Side-chain choices in a minibinder against a nitrite reductase small subunit

The target was the small subunit of an NAD(P)H nitrite reductase from Streptomycetaceae, or possibly one domain of it. Its site consisted of strands rich in valine, leucine and proline, together with neighboring loops and a short helix.

Target sequence: MTAPTAPARTLVEIHDGTTWVPVVAYEELTPGRGVPVLLGTEQIALYRDTAGRLYALDHRDPFSGAYVMARGLLGSRAGVPVVASPMYKQAFDLRTGECLDEEGGPEGTSARLRVWPVRTGPGPGPGPA

The starting design, a 63-residue minibinder: EIKESELEKIKASLPNEPGIYFIGDYFVNVALKVENGRRSLIARIYREFDGPQVSPYIEIPKN

Co-folded model of the target and the binder:
Amino acid sequence: MTAPTAPARTLVEIHDGTTWVPVVAYEELTPGRGVPVLLGTEQIALYRDTAGRLYALDHRDPFSGAYVMARGLLGSRAGVPVVASPMYKQAFDLRTGECLDEEGGPEGTSARLRVWPVRTGPGPGPGPA
Amino acid sequence: EIKESELEKIKASLPNEPGIYFIGDYFVNVALKVENGRRSLIARIYREFDGPQVSPYIEIPKN
Repeated sequence: MTAPTAPARTLVEIHDGTTWVPVVAYEELTPGRGVPVLLGTEQIALYRDTAGRLYALDHRDPFSGAYVMARGLLGSRAGVPVVASPMYKQAFDLRTGECLDEEGGPEGTSARLRVWPVRTGPGPGPGPA
Repeated sequence: EIKESELEKIKASLPNEPGIYFIGDYFVNVALKVENGRRSLIARIYREFDGPQVSPYIEIPKN
């Protein structure tokens, strides 16, 4: 029996504006839930939906000012994947960060959450072919 | 600022999973932190949900 090669881990990576950063193994994320991530100074809510798709949005709720979006309720609205803030229930499009319930944020600020690119990567590929 | 005695109580109750928690009179954000390719858990403590952090970052030991 040859020693088994350790399987490549499926890592979730978030793009920090400069590089892809591995943050967690895909299997460690609970379907239907989000977790907070601190990446440099940025606070990010990383979600895995019940279909296994990944999204990363700002963790700060722009309406409450609280860092709570990772506890938001995942769902859909007419086929659009959304997360609803646990504080005031505004829903945000998981793909674009746009608020579906309000046209603007407090005091004329944007209600849009920043979207962080997220992917699964095998890490470095398997060894040489 | 948080009193040292209250901080020690919160530290003793910190979960080992990322999430948002209420411990005593405080909100506690436990986040995955990635630094130099290493992952850890870090707690940020708030008195008010929309207020400033009231403690330094607290690294949570892995189990």

The binder's second strand paired with the target through backbone hydrogen bonds from binder L32 to target P36 and L38. Its first strand reached target H59, V68 and R71, and its third lay by target L38 and Q43. Each variant was made from the baseline, meaning the best design up to that point, and compared with it. Nothing here was measured, and every structure and effect is a prediction.

Following I20→T, in the binder's first strand, predicted binding was greatly reduced. The isoleucine had rested against target H59, V68 and R71, with a backbone hydrogen bond to R71. The variant could not be placed reliably on the target. Threonine keeps the branched shape but adds a hydroxyl, which may be costly to bury there.

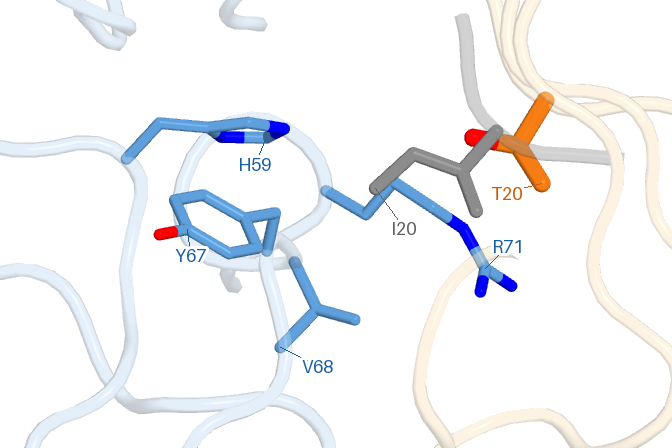
Binder I20→T near target H59, Y67, V68 and R71, with the old side chain gray, the new one orange and target residues blue. Throughout, dashed lines are the polar contacts of just the one model drawn; some don't hold up in repeat predictions, and the text doesn't count them.

The variant with I42→V, in the third strand, was predicted to bind far more strongly and became the baseline. Isoleucine had pressed against target L38, whereas valine, one carbon smaller, only grazed it. Less contact scored as an advantage here, perhaps because the larger residue had crowded the leucine.

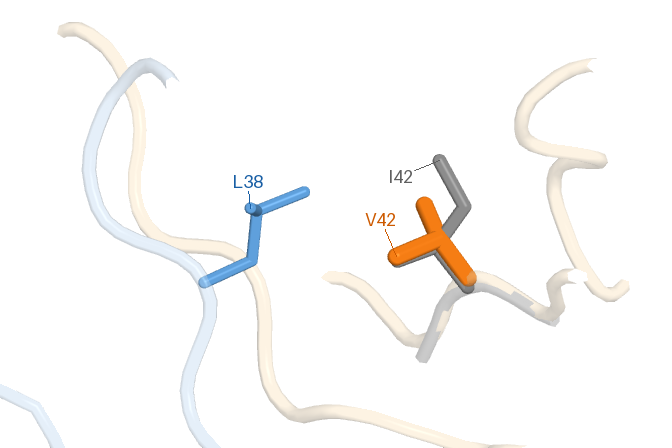
Binder I42→V beside target L38.

It seemed from the prediction that P18→I, in the loop before the first strand, was highly unfavorable to binding. Proline had sat against target V35, and with isoleucine no dependable complex emerged. Both are nonpolar, so the important difference may be the way proline's ring restrains the backbone.

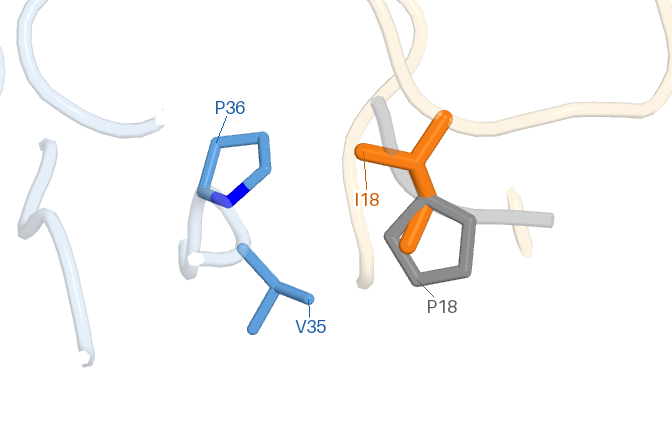
Binder P18→I beside target V35 and P36.

For V42→L, back in the third strand, the computed effect on binding was unfavorable. Both residues made only marginal contact with target L38, so the contacts did not explain the drop. Leucine's extra bulk and lower preference for strands are possible reasons.

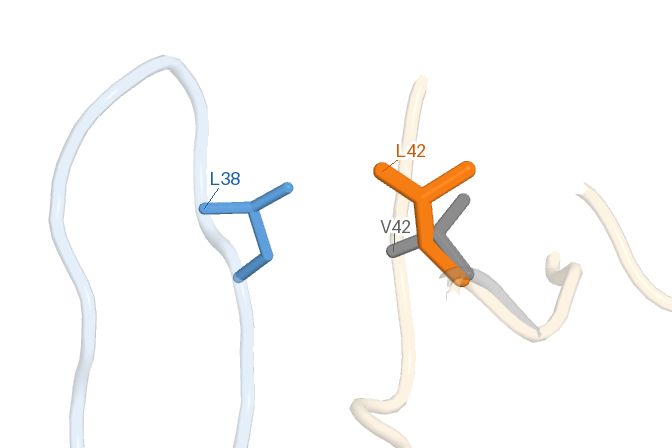
Binder V42→L next to target L38.

After L32→V, in the second strand, predicted binding was essentially unaltered, and the baseline kept leucine. Valine lost the contact with target V37 but retained V24 and both backbone hydrogen bonds, to P36 and L38. Strand pairing, which either residue can provide, probably mattered more than side-chain reach.

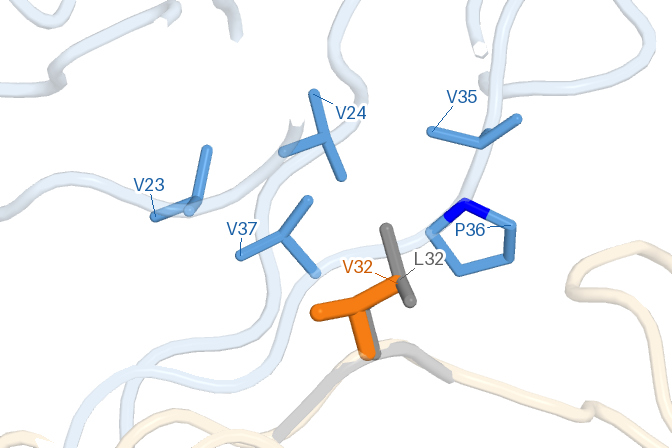
Binder L32→V among target V23, V24, V35, P36 and V37.

With Y57→R, in a loop toward the C-terminus, the binder was expected to bind far more weakly than the baseline. Tyrosine had lain against target L38 and hydrogen-bonded to Q43. Arginine hardly reached L38 and lacked that bond, and binder Y46 also lost its contact with target Y67. A flexible, positively charged side chain apparently offered nothing in return.

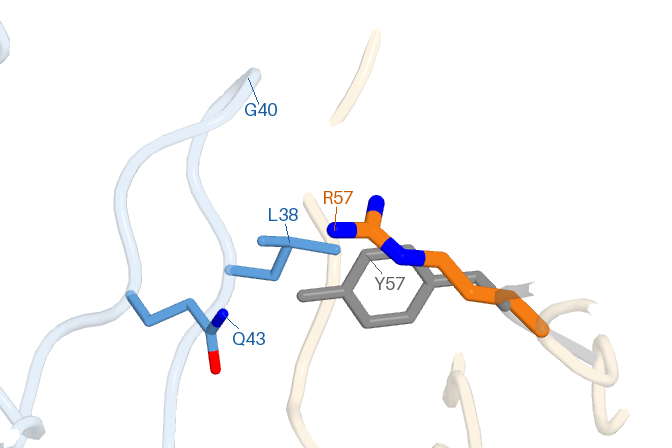
Binder Y57→R near target L38, G40 and Q43.

Placed in the baseline's second strand, V30→W appeared unfavorable to modelled binding. Tryptophan, like valine, only brushed target P36. Meanwhile binder A31 and L32 both lost contact with target V37, and binder Y46 with target Y67. The large ring may have disturbed its neighbors without finding a surface of its own.

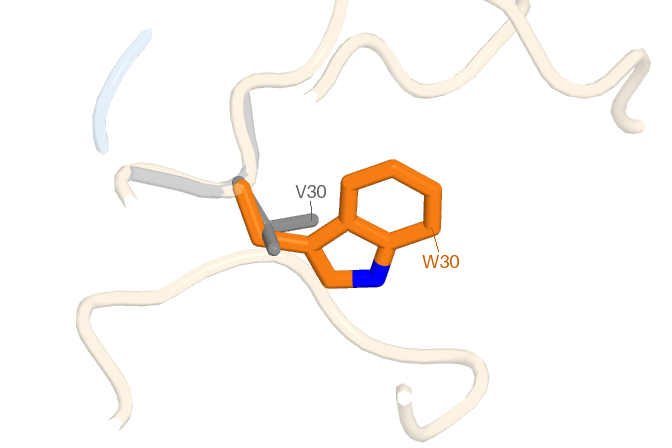
Binder V30→W, with no target residue close enough to be drawn.

The predicted effect of I20→V, in the first strand, was favorable for binding, and the mutation was carried forward. In this model valine kept only the packing against target R71, without isoleucine's contacts to H59 and V68 or its backbone hydrogen bond. Those losses did not account for a gain, although a smaller residue that was still nonpolar may have fitted more comfortably.

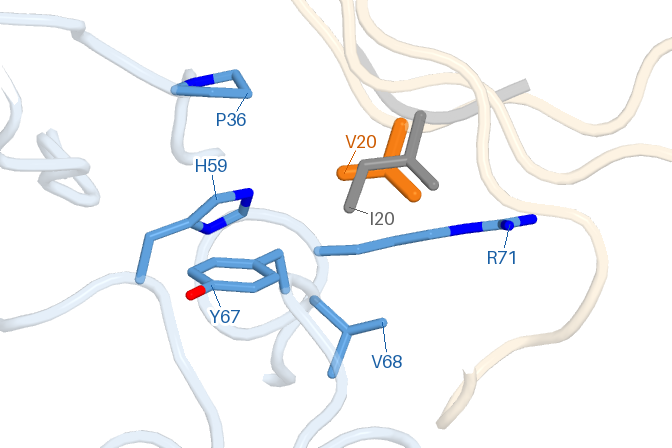
Binder I20→V among target P36, H59, Y67, V68 and R71.

Following V42→N, in the third strand, computed binding fell sharply. Asparagine actually made fuller contact with target L38 than valine had. Binder R44 also settled against target Q43, while binder Y57 lost its hydrogen bond to that residue. A leucine side chain cannot satisfy an amide's hydrogen-bonding groups, so the closer contact was plausibly a liability.

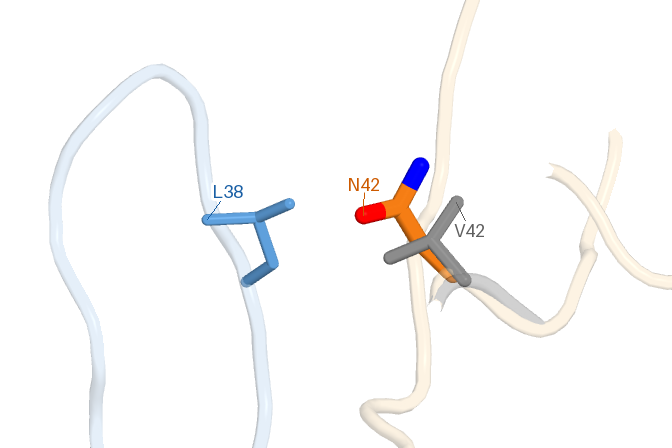
Binder V42→N alongside target L38.

Next came G19→Q, in the first strand, and this binder was predicted to bind more strongly, making it the new baseline. Glycine had just skimmed target P36, while glutamine lightly touched G34, P36, A70 and R71. Elsewhere, binder F27 gained contacts with target A66 and M87 as binder F49 left M87. The benefit could have come from the wider reach, the rearranged aromatic contacts, or both.

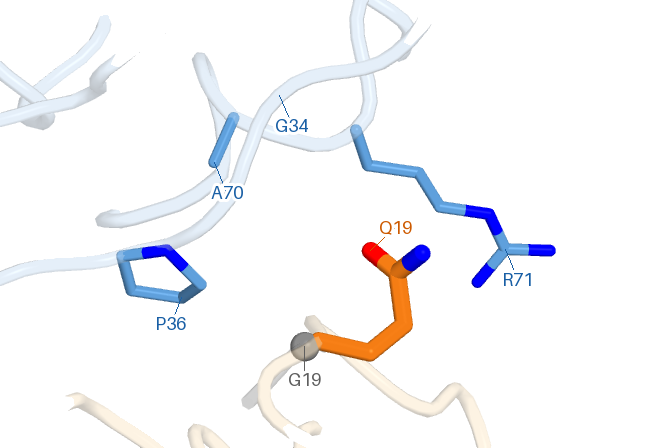
Binder G19→Q near target G34, P36, A70 and R71.

The loop mutation P18→Y looked very unfavorable to predicted binding. Tyrosine kept proline's contact with target V35 and added P36, but binder V20 lost its backbone hydrogen bond to target R71, and binder N29 switched its bond from target H59 to Q43. Binder F49 gained target A66 and took over M87 from binder F27. As with isoleucine, removing proline may have changed how the adjoining strand was presented.

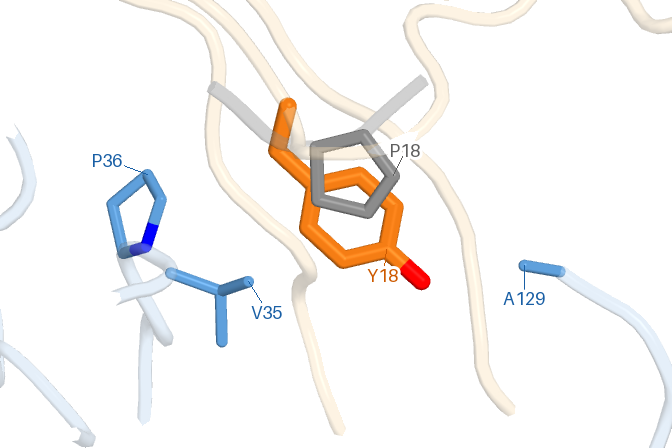
Binder P18→Y with target V35, P36 and A129.

For Y46→S, in the third strand, the expected effect on binding was strongly unfavorable. Tyrosine had both hydrogen-bonded to target Q43 and leaned on target Y67. The variant's position on the target was uncertain, so its contacts could not be read. Serine also has a hydroxyl, but presumably lacked the reach and surface to do either job.

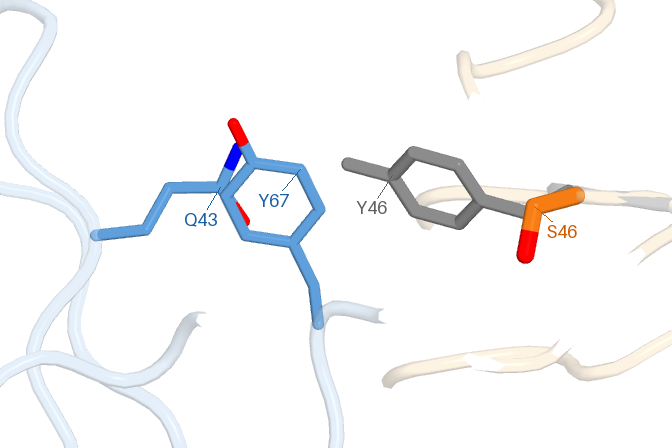
Binder Y46→S, laid onto the earlier design's pose, near target Q43 and Y67.

After N29→H, in the second strand, modelled binding was much reduced. Asparagine had formed hydrogen bonds to target H59 and the backbone of target Y67, whereas histidine gave no trustworthy binding arrangement. Histidine can also donate and accept hydrogen bonds, but its larger ring probably could not reproduce the amide's geometry.

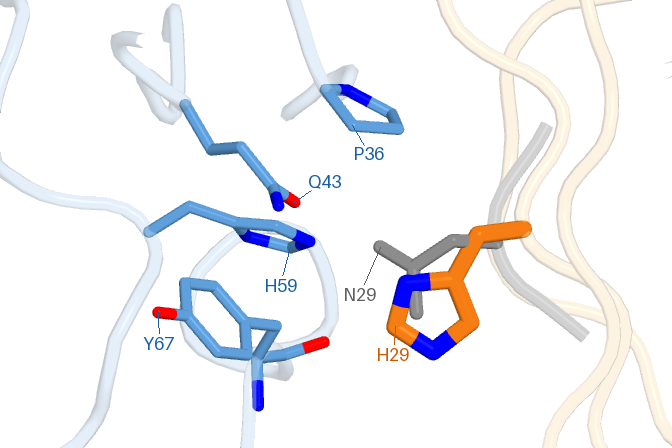
Binder N29→H among target P36, Q43, H59 and Y67.

The first-strand variant V20→M was computed to bind far more weakly than the baseline. By now valine contacted target V68 and R71 and made the backbone hydrogen bond to R71. Methionine kept the packing but not the bond. Binder F27 lost target A66 and M87, and binder L32 lost target V37, although binder Q19 gained target R71 and binder F49 gained M87. The longer chain may have shifted the binder's seating.

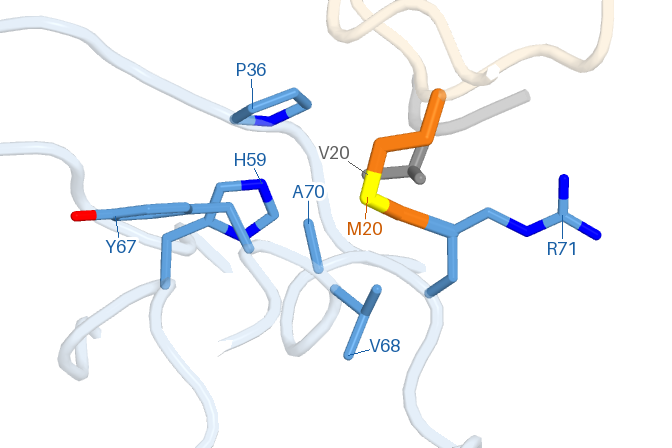
Binder V20→M with target P36, H59, Y67, V68, A70 and R71.

It seemed that N29→M, in the second strand, was unfavorable to predicted binding. Methionine lay against target P36 and Q43 and gave up asparagine's hydrogen bonds to H59 and the Y67 backbone. Nonpolar contact apparently did not make up for two well-aimed polar interactions.

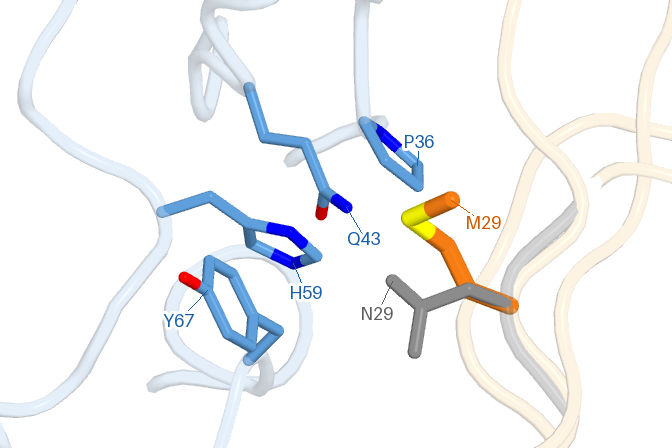
Binder N29→M near target P36, Q43, H59 and Y67.

The modelled effect of V20→N, in the first strand, was a large loss of binding. Asparagine kept valine's interactions with target R71 and added a hydrogen bond to the backbone of Y67, but lost V68. Binder N29 lost its bond to target H59, and binder F27 left target A66 and M87, with binder F49 picking up M87. The new amide may have interfered with the network around binder N29.

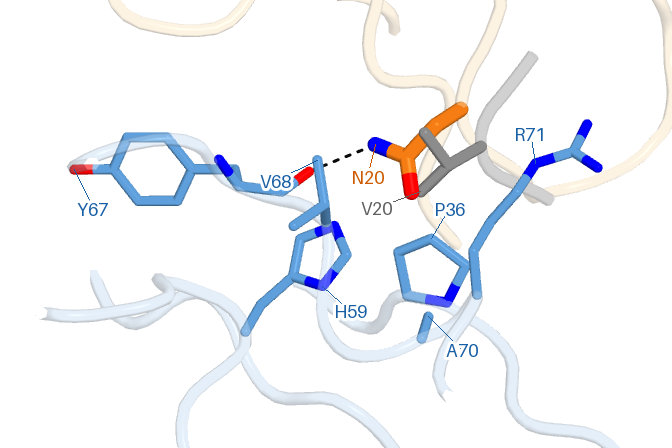
Binder V20→N among target P36, H59, Y67, V68, A70 and R71.

Following the loop mutation Y57→E, predicted binding was enhanced, and the variant became the baseline. Glutamate only grazed target L38 and lacked tyrosine's hydrogen bond to Q43. However, binder F22 gained target V68, binder R44 gained target L38, and binder A31 moved from target V37 to L38. Arginine had lost the same direct contacts with the opposite result, so charge may have mattered. Glutamate might suit the binder's own K33 and R44, though the contacts did not establish that.

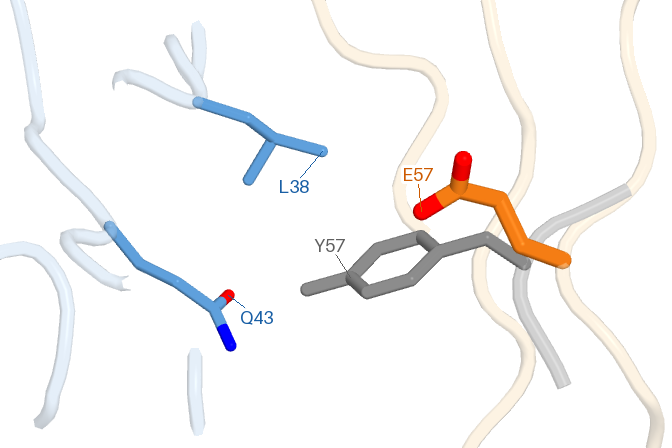
Binder Y57→E beside target L38 and Q43.

With V20→Q, in the first strand, the binder was predicted to bind far more weakly than the baseline. Glutamine stayed against target R71 and hydrogen-bonded to H59 and the Y67 backbone, but lost valine's contact with V68. Binder F22 also came away from target V68, R71 and P86. The added hydrogen bonds were probably worth less than the packing they displaced.

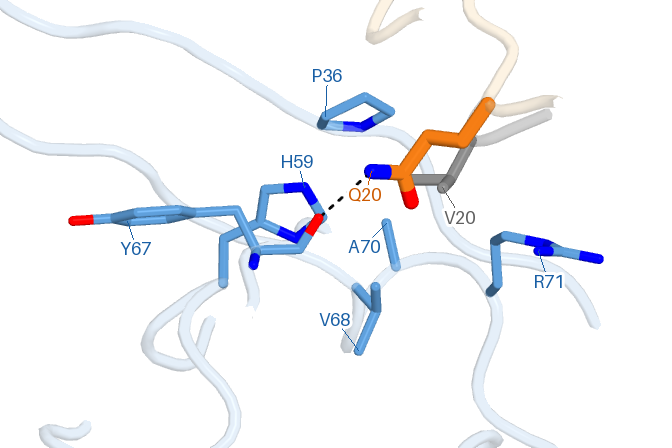
Binder V20→Q near target P36, H59, Y67, V68, A70 and R71.

The best design overall carried G19→Q, I20→V, I42→V and Y57→E. It was predicted to bind far better than the starting design, and its interface was modelled with confidence.

Final sequence: EIKESELEKIKASLPNEPQVYFIGDYFVNVALKVENGRRSLVARIYREFDGPQVSPEIEIPKN

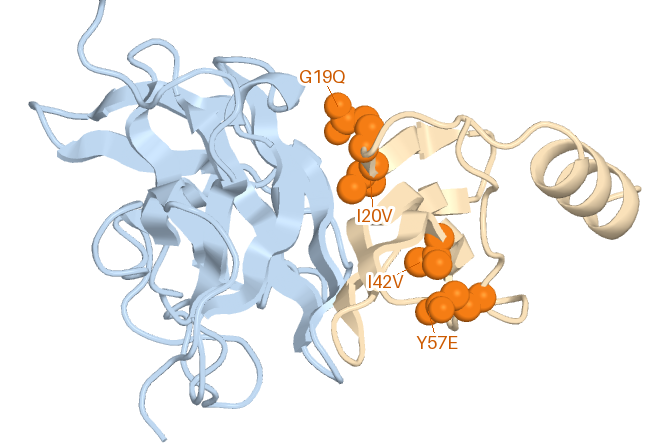
The whole final complex, with the target pale blue, the binder pale orange and the side chains that differ from the start as orange spheres.

Taken together, the predictions favored a binder that paired a strand with the target and surrounded it with nonpolar contacts. Binder L32 and V34 supplied the backbone hydrogen bonds, and valine served about as well as leucine at position 32. Binder A31, K33 and R44 flanked target L38, while binder F22, F27 and F49 between them covered target A66, V68, R71, P86 and M87. Of these positions only 32 was varied, so the other roles rested on the modelled structure alone.

Elsewhere on the binder, the predictions favored proline at 18 against target V35, glutamine over glycine at 19 beside target R71, and compact, nonpolar valines at 20 and 42. They preferred asparagine at 29, bridging target H59 and the Y67 backbone, and tyrosine at 46, spanning target Q43 and Y67. At binder position 57, glutamate ranked above tyrosine, and arginine far below it.

The predictions argued against longer or polar side chains at binder positions 20 and 42, tryptophan at 30, and every replacement tried for binder P18, N29 and Y46. They also gave little reason to add contacts for their own sake, since several variants gained one at the mutated position, lost others elsewhere and ranked lower.